Biochemist: The target is Stage V sporulation protein G from Eubacteriales.

Target sequence: MILNKITTVEATTTDGKRMVEGTDYVIILSDRSLCGTYRGITKKSALMFEVPVKGENIRFNIMPNSVKKIFEATIEVKQEYMNAPEQEESTHDN

Starting binder: GLKVTVEAELKVDIDDDGDIYFDKTVKVRDEDGNLILKVWVRLRLPGASDEVTANDIDFTTYTEKDDDGKDVLVISAFNGDGANEFVFPLN

Predicted starting complex, target first:
């Protein structure tokens, strides 16, 4: 018989809600804030987030003791161009 | 060379459910005063109204040139070294 010990660690928000992988969170640190998609906890108990940086998703690992506040968040963006940007170099004349 | 004026406003609202909303509105005008772009960015924090203030969230707005030399509007929703940047071509 082989006995295996399994330990599960879960993160909670500032208001005590369990953090869910794939959900977006605002992370408030002492000197900055971030918004990212939660991807779980590393073996060293760092919180994993994916954060968009200039169109690329970058993995950030954040130590729990550096987090001042963390909350579930959503971001919505709407835009309206009065004259749409041209897809090719436009001609200026005629 | 693109010369523009950027006008930005942040509104913070709390609804009846205690959700807090940060609404950033940005308007870009050409040098003649014609509106060329409007952007609205909303951050919603469900149930957070008692624990988060406007000072906890930083929105910055600026223009720059991209790698191809084209002018873009940048809205950074957070103070995180280029993280959470929304980029809008101007030309």
């Amino acid at each position: 018989m082989i006995l295996n010990k399994i330990t599960t660690v879960e993160a909670t928000t500032t208001d005590g809600k369990r953090m869910v992988e794939g959900t977006d969170y605002v992370i408030i640190l002492s000197d900055r804030s971030l918004c990212g998609t939660y991807r779980g906890i590393t073996k060293k108990s760092a919180l994993m987030f994916e954060v968009p940086v200039k169109g690329e998703n970058i993995r950030f690992n954040i130590m729990p003791n550096s987090v001042k506040k963390i909350f579930e968040a959503t971001i919505e963006v709407k835009q309206e161009y009065m004259n749409a940007p041209e897809q090719e170099e436009s001609t200026h004349d005629n | 060379g693109l010369k523009v004026t950027v006008e930005a406003e942040l509104k913070v609202d709390i609804d009846d459910d205690g959700d807090i909303y940060f609404d950033k509105t940005v308007k870009v005008r050409d040098e003649d005063g014609n509106l060329i772009l409007k952007v609205w960015v909303r951050l919603r924090l469900p149930g957070a109204s008692d624990e988060v203030t406007a000072n906890d969230i930083d929105f910055t707005t600026y223009t720059e040139k991209d790698d191809d030399g084209k002018d873009v509007l940048v809205i950074s929703a957070f103070n995180g070294d280029g993280a959470n940047e929304f980029v809008f071509p101007l030309n």

Structural biologist: Every structure and binding effect we discuss is computed, not measured.

Biochemist: The first step is I57N, at a binder loop residue that only grazes target V26. Is the variant a tighter or a looser binder?

Structural biologist: Looser, by prediction, so the starting sequence remains our working design. N57 has no stable target contact. Binder D56 loses its contact with target I28 and its salt bridge to target K69, which pairs with binder E51 instead. The isoleucine may help hold this loop in position.

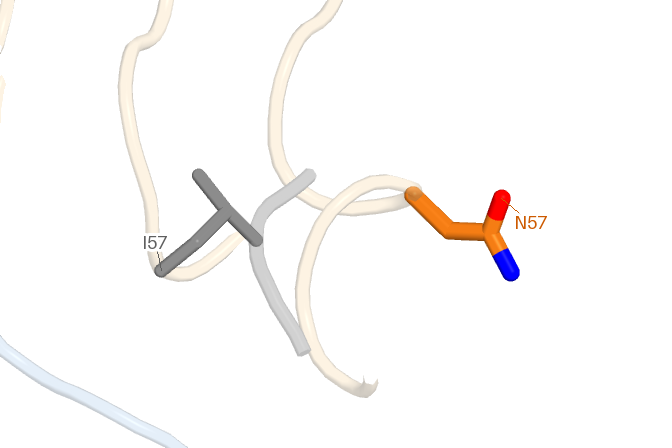
I57N, with the old binder laid onto the new pose, the old side chain gray and the new orange; target residues, otherwise blue, are too distant to appear. Each close-up shows one of several predicted models, with close polar atoms joined by dashes; a bond that most other predictions lack is treated as absent in the text.

Biochemist: What is the verdict on L35R/I36L/L43K? Binder L35 touches target M82 from a loop. In binder strand 3, I36 pairs backbones with that methionine, and L43 rests against target V26 and I75.

Structural biologist: Predicted binding is far looser, and the edits are dropped. The variant cannot be placed reliably on the target. Putting a charged lysine against two hydrophobic residues is a plausible cause, but the three edits cannot be separated.

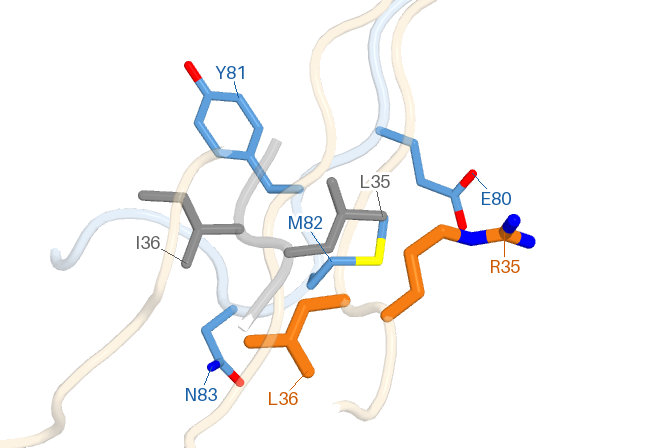
L35R and I36L laid onto the earlier pose, beside target E80, Y81, M82 and N83.

Biochemist: Does I36P/V39I/F78M reduce binding? Binder I36 bonds to target M82, V39 in the same strand skims target V77 to Q79, and loop residue F78 covers target V26, S33, L34 and C35.

Structural biologist: Yes, predicted binding falls sharply, so the working design stands. The binder adopts another pose, with P36 lacking a stable contact, I39 against target V77 and M78 against target E80. Proline has no backbone NH for strand pairing, and methionine lacks the broad aromatic face; either could matter.

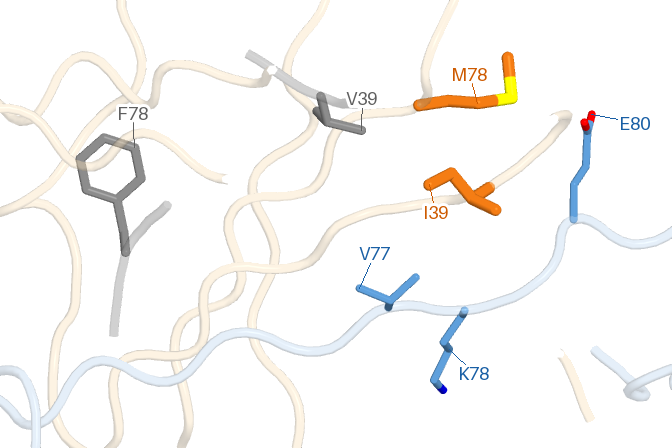
F78M and V39I near target V77, K78 and E80, with the old binder laid onto the new pose.

Biochemist: How would you characterise L35D/N84F/F88H? Binder L35 touches target M82, loop residue N84 hydrogen-bonds to the backbone of target C35 and P52, and F88 in strand 6 lies against target V77 and Q79.

Structural biologist: Unfavourable: modelled binding suffers, and the set is discarded. D35 still touches target M82, and F84 meets target C35, V51 and I75. H88 hydrogen-bonds to target Q79 but leaves V77, while binder P89 loses its bond to target Y81. Reduced hydrophobic cover on target V77 may contribute, though no edit is isolated.

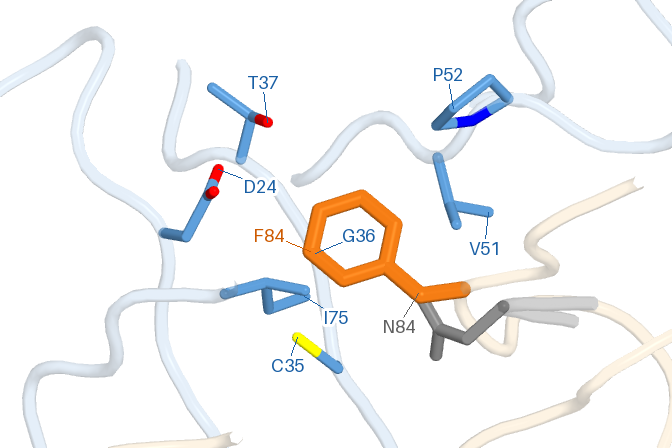
N84F among target residues including C35, V51, P52 and I75.

Biochemist: Is L37I/D81Y/N84D a gain, a loss or neutral? Binder L37 in strand 3 touches target Y81, loop residue D81 forms a salt bridge with target R32, and N84 bonds to target C35 and P52.

Structural biologist: Neutral in the prediction, and not kept. I37 still meets target Y81, Y81 of the binder leans on target R32, and D84 only brushes target V51 and P52. Those polar bonds may be dispensable, or the tyrosine may compensate.

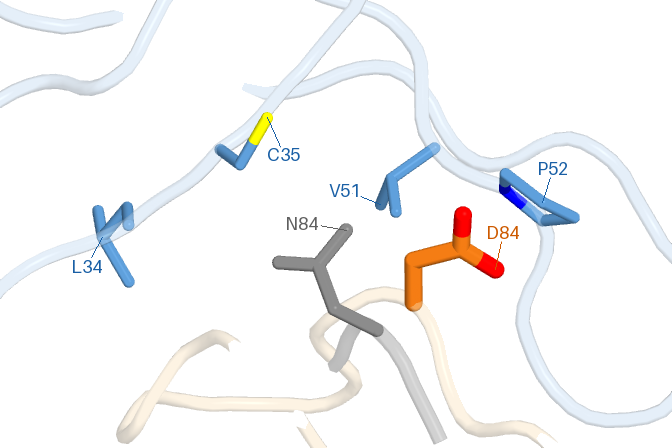
N84D beside target L34, C35, V51 and P52.

Biochemist: G1S changes the binder's first residue, which has no lasting target contact. Tighter or looser?

Structural biologist: Neither; computed affinity is about that of the working design, and glycine stays. Serine makes no lasting contact either, which probably explains it, although binder L45 now reaches target F71.

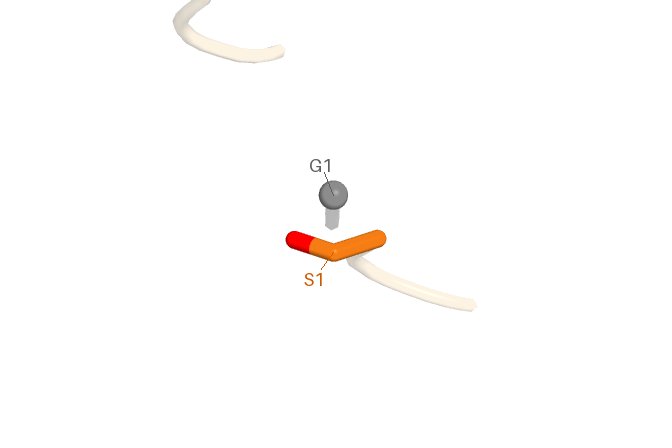
G1S, with no target residue near enough to be drawn.

Biochemist: Your verdict on E64V? Binder E64, in strand 4, sits at the fringe of target K54.

Structural biologist: About the same predicted binding, so it is set aside. V64 has no stable target contact, and binder V52 picks up target I28. The glutamate apparently contributes little.

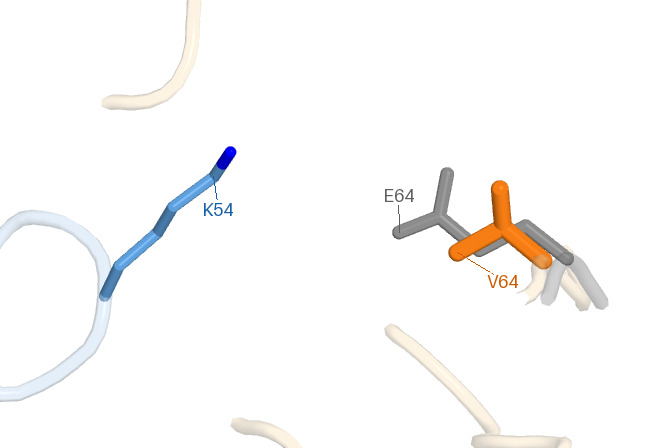
E64V beside target K54.

Biochemist: Does L35F/L37F/E51D reduce binding? The binder's leucines touch target M82 and Y81 respectively, and loop residue E51 has a backbone hydrogen bond to target K69.

Structural biologist: Yes, it is predicted to, and the edits are rejected. All three positions keep their partners, and binder V39 gains target Q79, but binder P89 loses its bond to target Y81. Bulkier rings may disturb that end of the interface, though the contacts do not settle it.

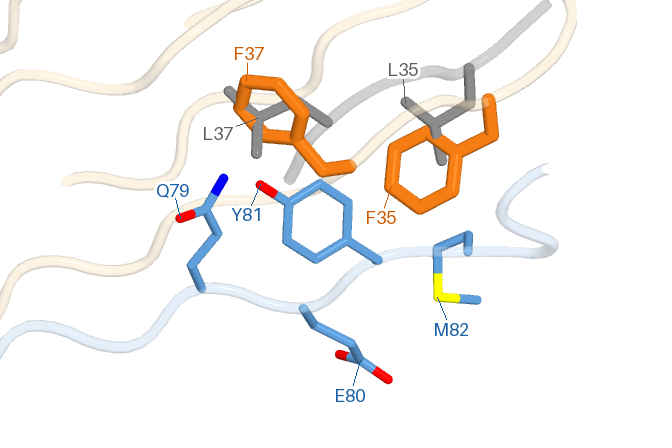
L37F and L35F beside target Q79, E80, Y81 and M82.

Biochemist: Characterise P46K for me. This binder proline, in the loop just after strand 3, rests on target E72.

Structural biologist: Favourable: predicted binding improves, and this becomes the working design. K46 keeps the contact and adds a backbone-to-backbone hydrogen bond with target E72. The salt bridge to target K69 also shifts from binder D56 to E51. Replacing proline frees a backbone NH, which probably extends the strand pairing.

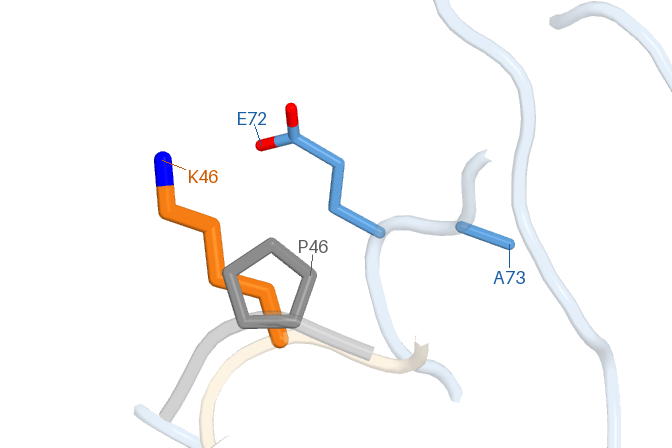
P46K beside target E72 and A73.

Biochemist: Gain, loss or neutral for W40D/G82P/E85R? Binder W40 in strand 3 pairs backbones with target K78 and lies against it. Binder loop residue G82 and strand 6 residue E85 just brush target V53 and K54, respectively.

Structural biologist: A predicted gain, and all three edits join the working design. D40 keeps the backbone bond, while P82 and R85 have no stable target partners. Binder A83 gains target V51, though binder N84 slips from target C35 and binder E51 trades its salt bridge for simple contact with target K69. Aspartate may suit the positive charge of target K78, and proline may stiffen its loop, but the credit cannot be divided.

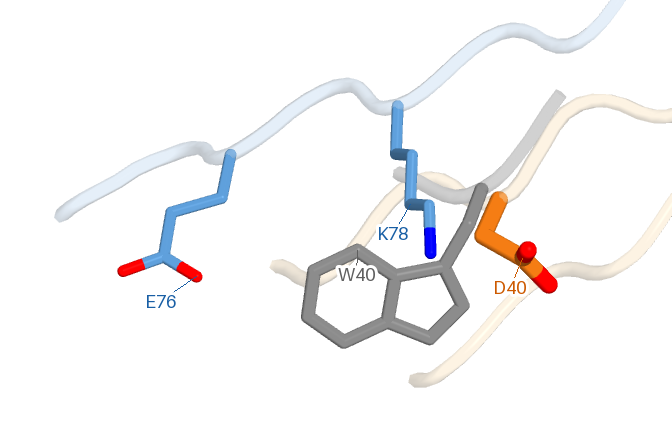
W40D beside target E76 and K78.

Biochemist: Is K46G/A48T/F78L tighter or looser? In the binder's loops, K46 bonds to target E72, A48 touches target F71, and F78 covers target V26 and S33 to C35.

Structural biologist: Far looser in the model, so none is kept. G46 retains the backbone bond but loses the side-chain contact, while T48 and L78 keep their partners. The contacts hardly explain so large a drop. Glycine's flexibility, threonine's branching or leucine's smaller surface could each contribute.

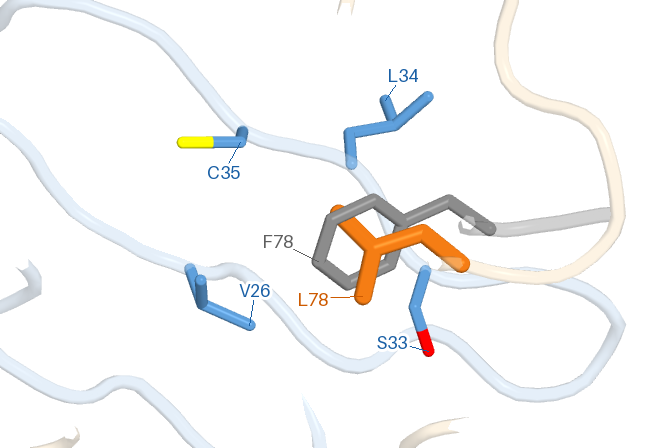
F78L against target V26, S33, L34 and C35.

Biochemist: And the verdict on V41A? Binder V41, midway along strand 3, sits against target V77.

Structural biologist: Looser, as computed, so valine stays. A41 scarcely reaches target E76 and V77. This single edit suggests that the paired strands need hydrophobic bulk here, which a lone methyl group cannot supply.

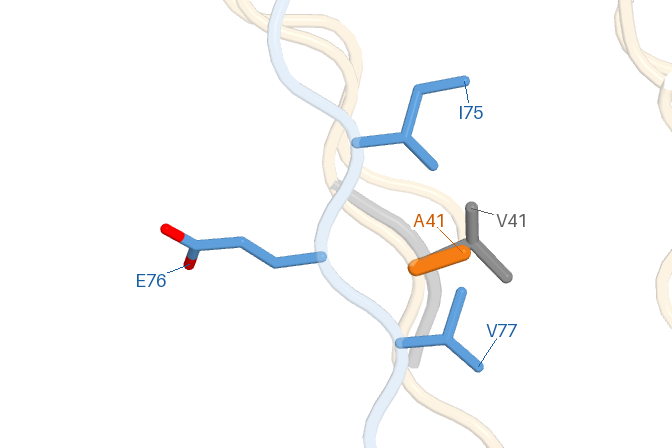
V41A opposite target I75, E76 and V77.

Biochemist: Does L37E/K38Q/E51D reduce binding? In binder strand 3, L37 touches target Y81 and K38 pairs backbones with target E80. Binder E51 contacts target K69 and F71.

Structural biologist: No, predicted binding holds, and the working design is unchanged. Those contacts all persist, and target Q79 gains a hydrogen bond from binder E37 and a contact with binder V39. Glutamate's methylene groups may partly stand in for leucine.

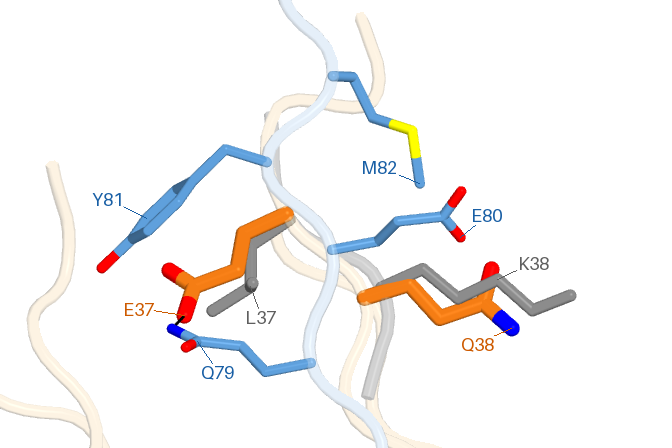
L37E and K38Q beside target Q79, E80, Y81 and M82.

Biochemist: How would you characterise K38R/D58G/N84F? Binder K38 pairs with target E80, loop residue D58 has no stable target contact, and N84 by now only grazes target C35.

Structural biologist: Favourable: modelled binding improves, and all three enter the working design. R38 keeps the backbone bond, and G58 stays out of contact. F84 settles against target C35 and I75, while binder L43 leaves the latter. The ring plausibly suits this hydrophobic patch, but N84F also appears in the earlier unfavourable set with L35D and F88H, so it cannot take sole credit.

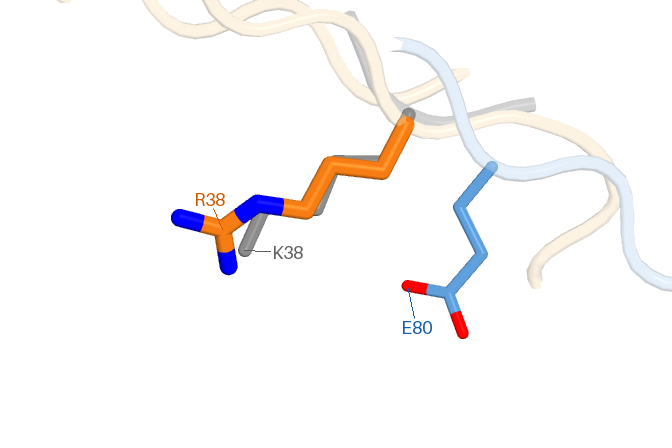
K38R beside target E80.

Biochemist: Gain, loss or neutral for I36V/K46S/P89F? Binder I36, K46 and strand 6 residue P89 bond through their backbones to target M82, E72 and Y81, respectively.

Structural biologist: Neutral by prediction, and not carried forward. All three bonds survive, probably because they depend little on these side chains. Binder N79 and G80 add bonds to target S33, with no evident benefit.

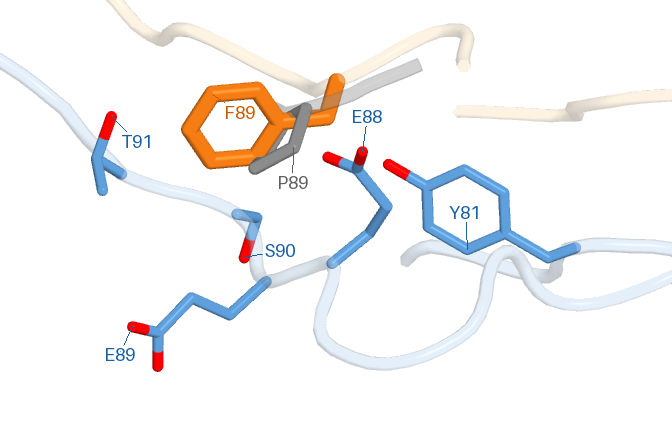
P89F near target Y81 and E88 to T91.

Biochemist: Is L43V/K46S/P89K tighter or looser? Binder L43 now only skims target A73 to I75, while K46 and P89 bond to target E72 and Y81.

Structural biologist: Neither; expected affinity is about the same, so the working design stands. V43 remains marginal, both backbone bonds persist, and S46 adds a hydrogen bond to target K17. Serine's showing fits the idea that position 46 acts mainly through its backbone.

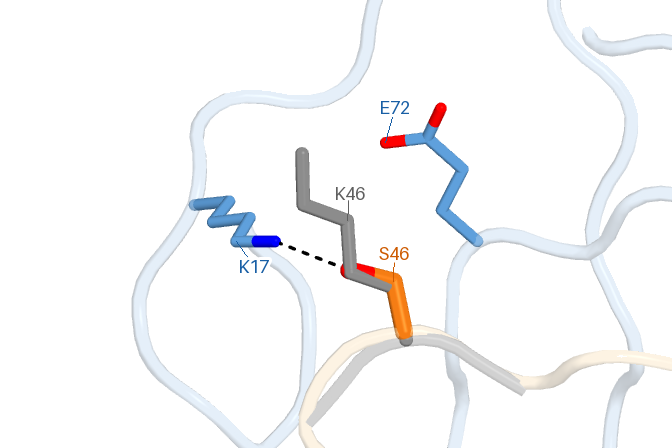
K46S beside target K17 and E72.

Biochemist: What is the verdict on P89M alone, at the binder residue whose backbone bonds to target Y81?

Structural biologist: Much the same predicted binding, so proline stays. M89 keeps that bond, as phenylalanine and lysine do, suggesting the side chain matters little. Binder N79 and G80 again bond to target S33 without a clear benefit.

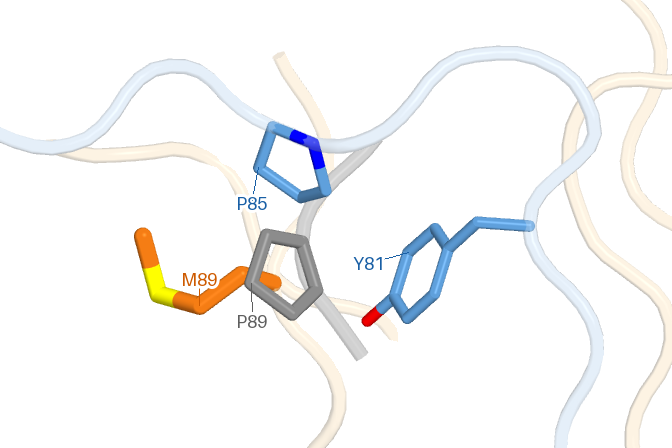
P89M beside target Y81 and P85.

Biochemist: Which design is best overall?

Structural biologist: The one carrying P46K, W40D/G82P/E85R and K38R/D58G/N84F. It is predicted to bind far better than the start, with a confidently modelled interface.

Its sequence: GLKVTVEAELKVDIDDDGDIYFDKTVKVRDEDGNLILRVDVRLRLKGASDEVTANDIGFTTYTEKDDDGKDVLVISAFNGDPAFRFVFPLN

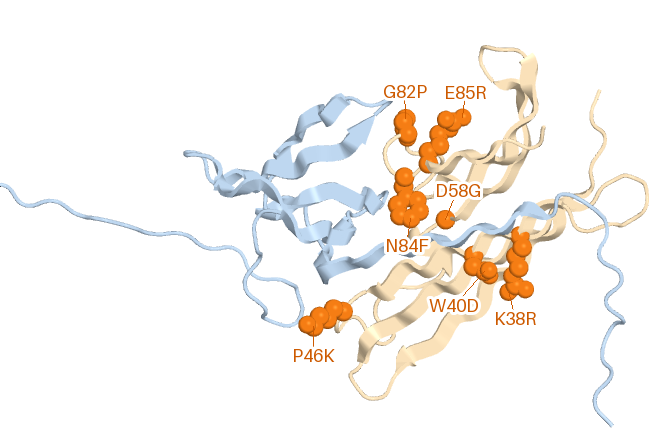
The final complex, with the target pale blue, the binder pale orange and side chains that differ from the start as orange spheres.

Biochemist: What does this target want from a binder?

Structural biologist: The predictions favour a long strand pairing, with binder positions 36, 38, 40, 42, 44 and 46 bonded to the backbone of target M82, E80, K78, E76, T74 and E72. Several of these accept different side chains, but proline is best avoided, most clearly at 46.

They also favour hydrophobic cover alongside that pairing: valine rather than alanine at binder 41 against target V77, binder L45 against target V26 and A73, and phenylalanines at binder 78, 84, 86 and 88 across target V26, C35, I75 and V77. Binder A48, E51, V52 and D56 add loop contacts around target I28, K69 and F71, apparently supported by a hydrophobic residue at binder 57. Binder positions 1, 64 and 89 look tolerant.

Other cautions come from combined edits and are less certain. The predictions disfavour binder variants that replace F78 or F88, put lysine at 43, or place aromatic rings at both 35 and 37.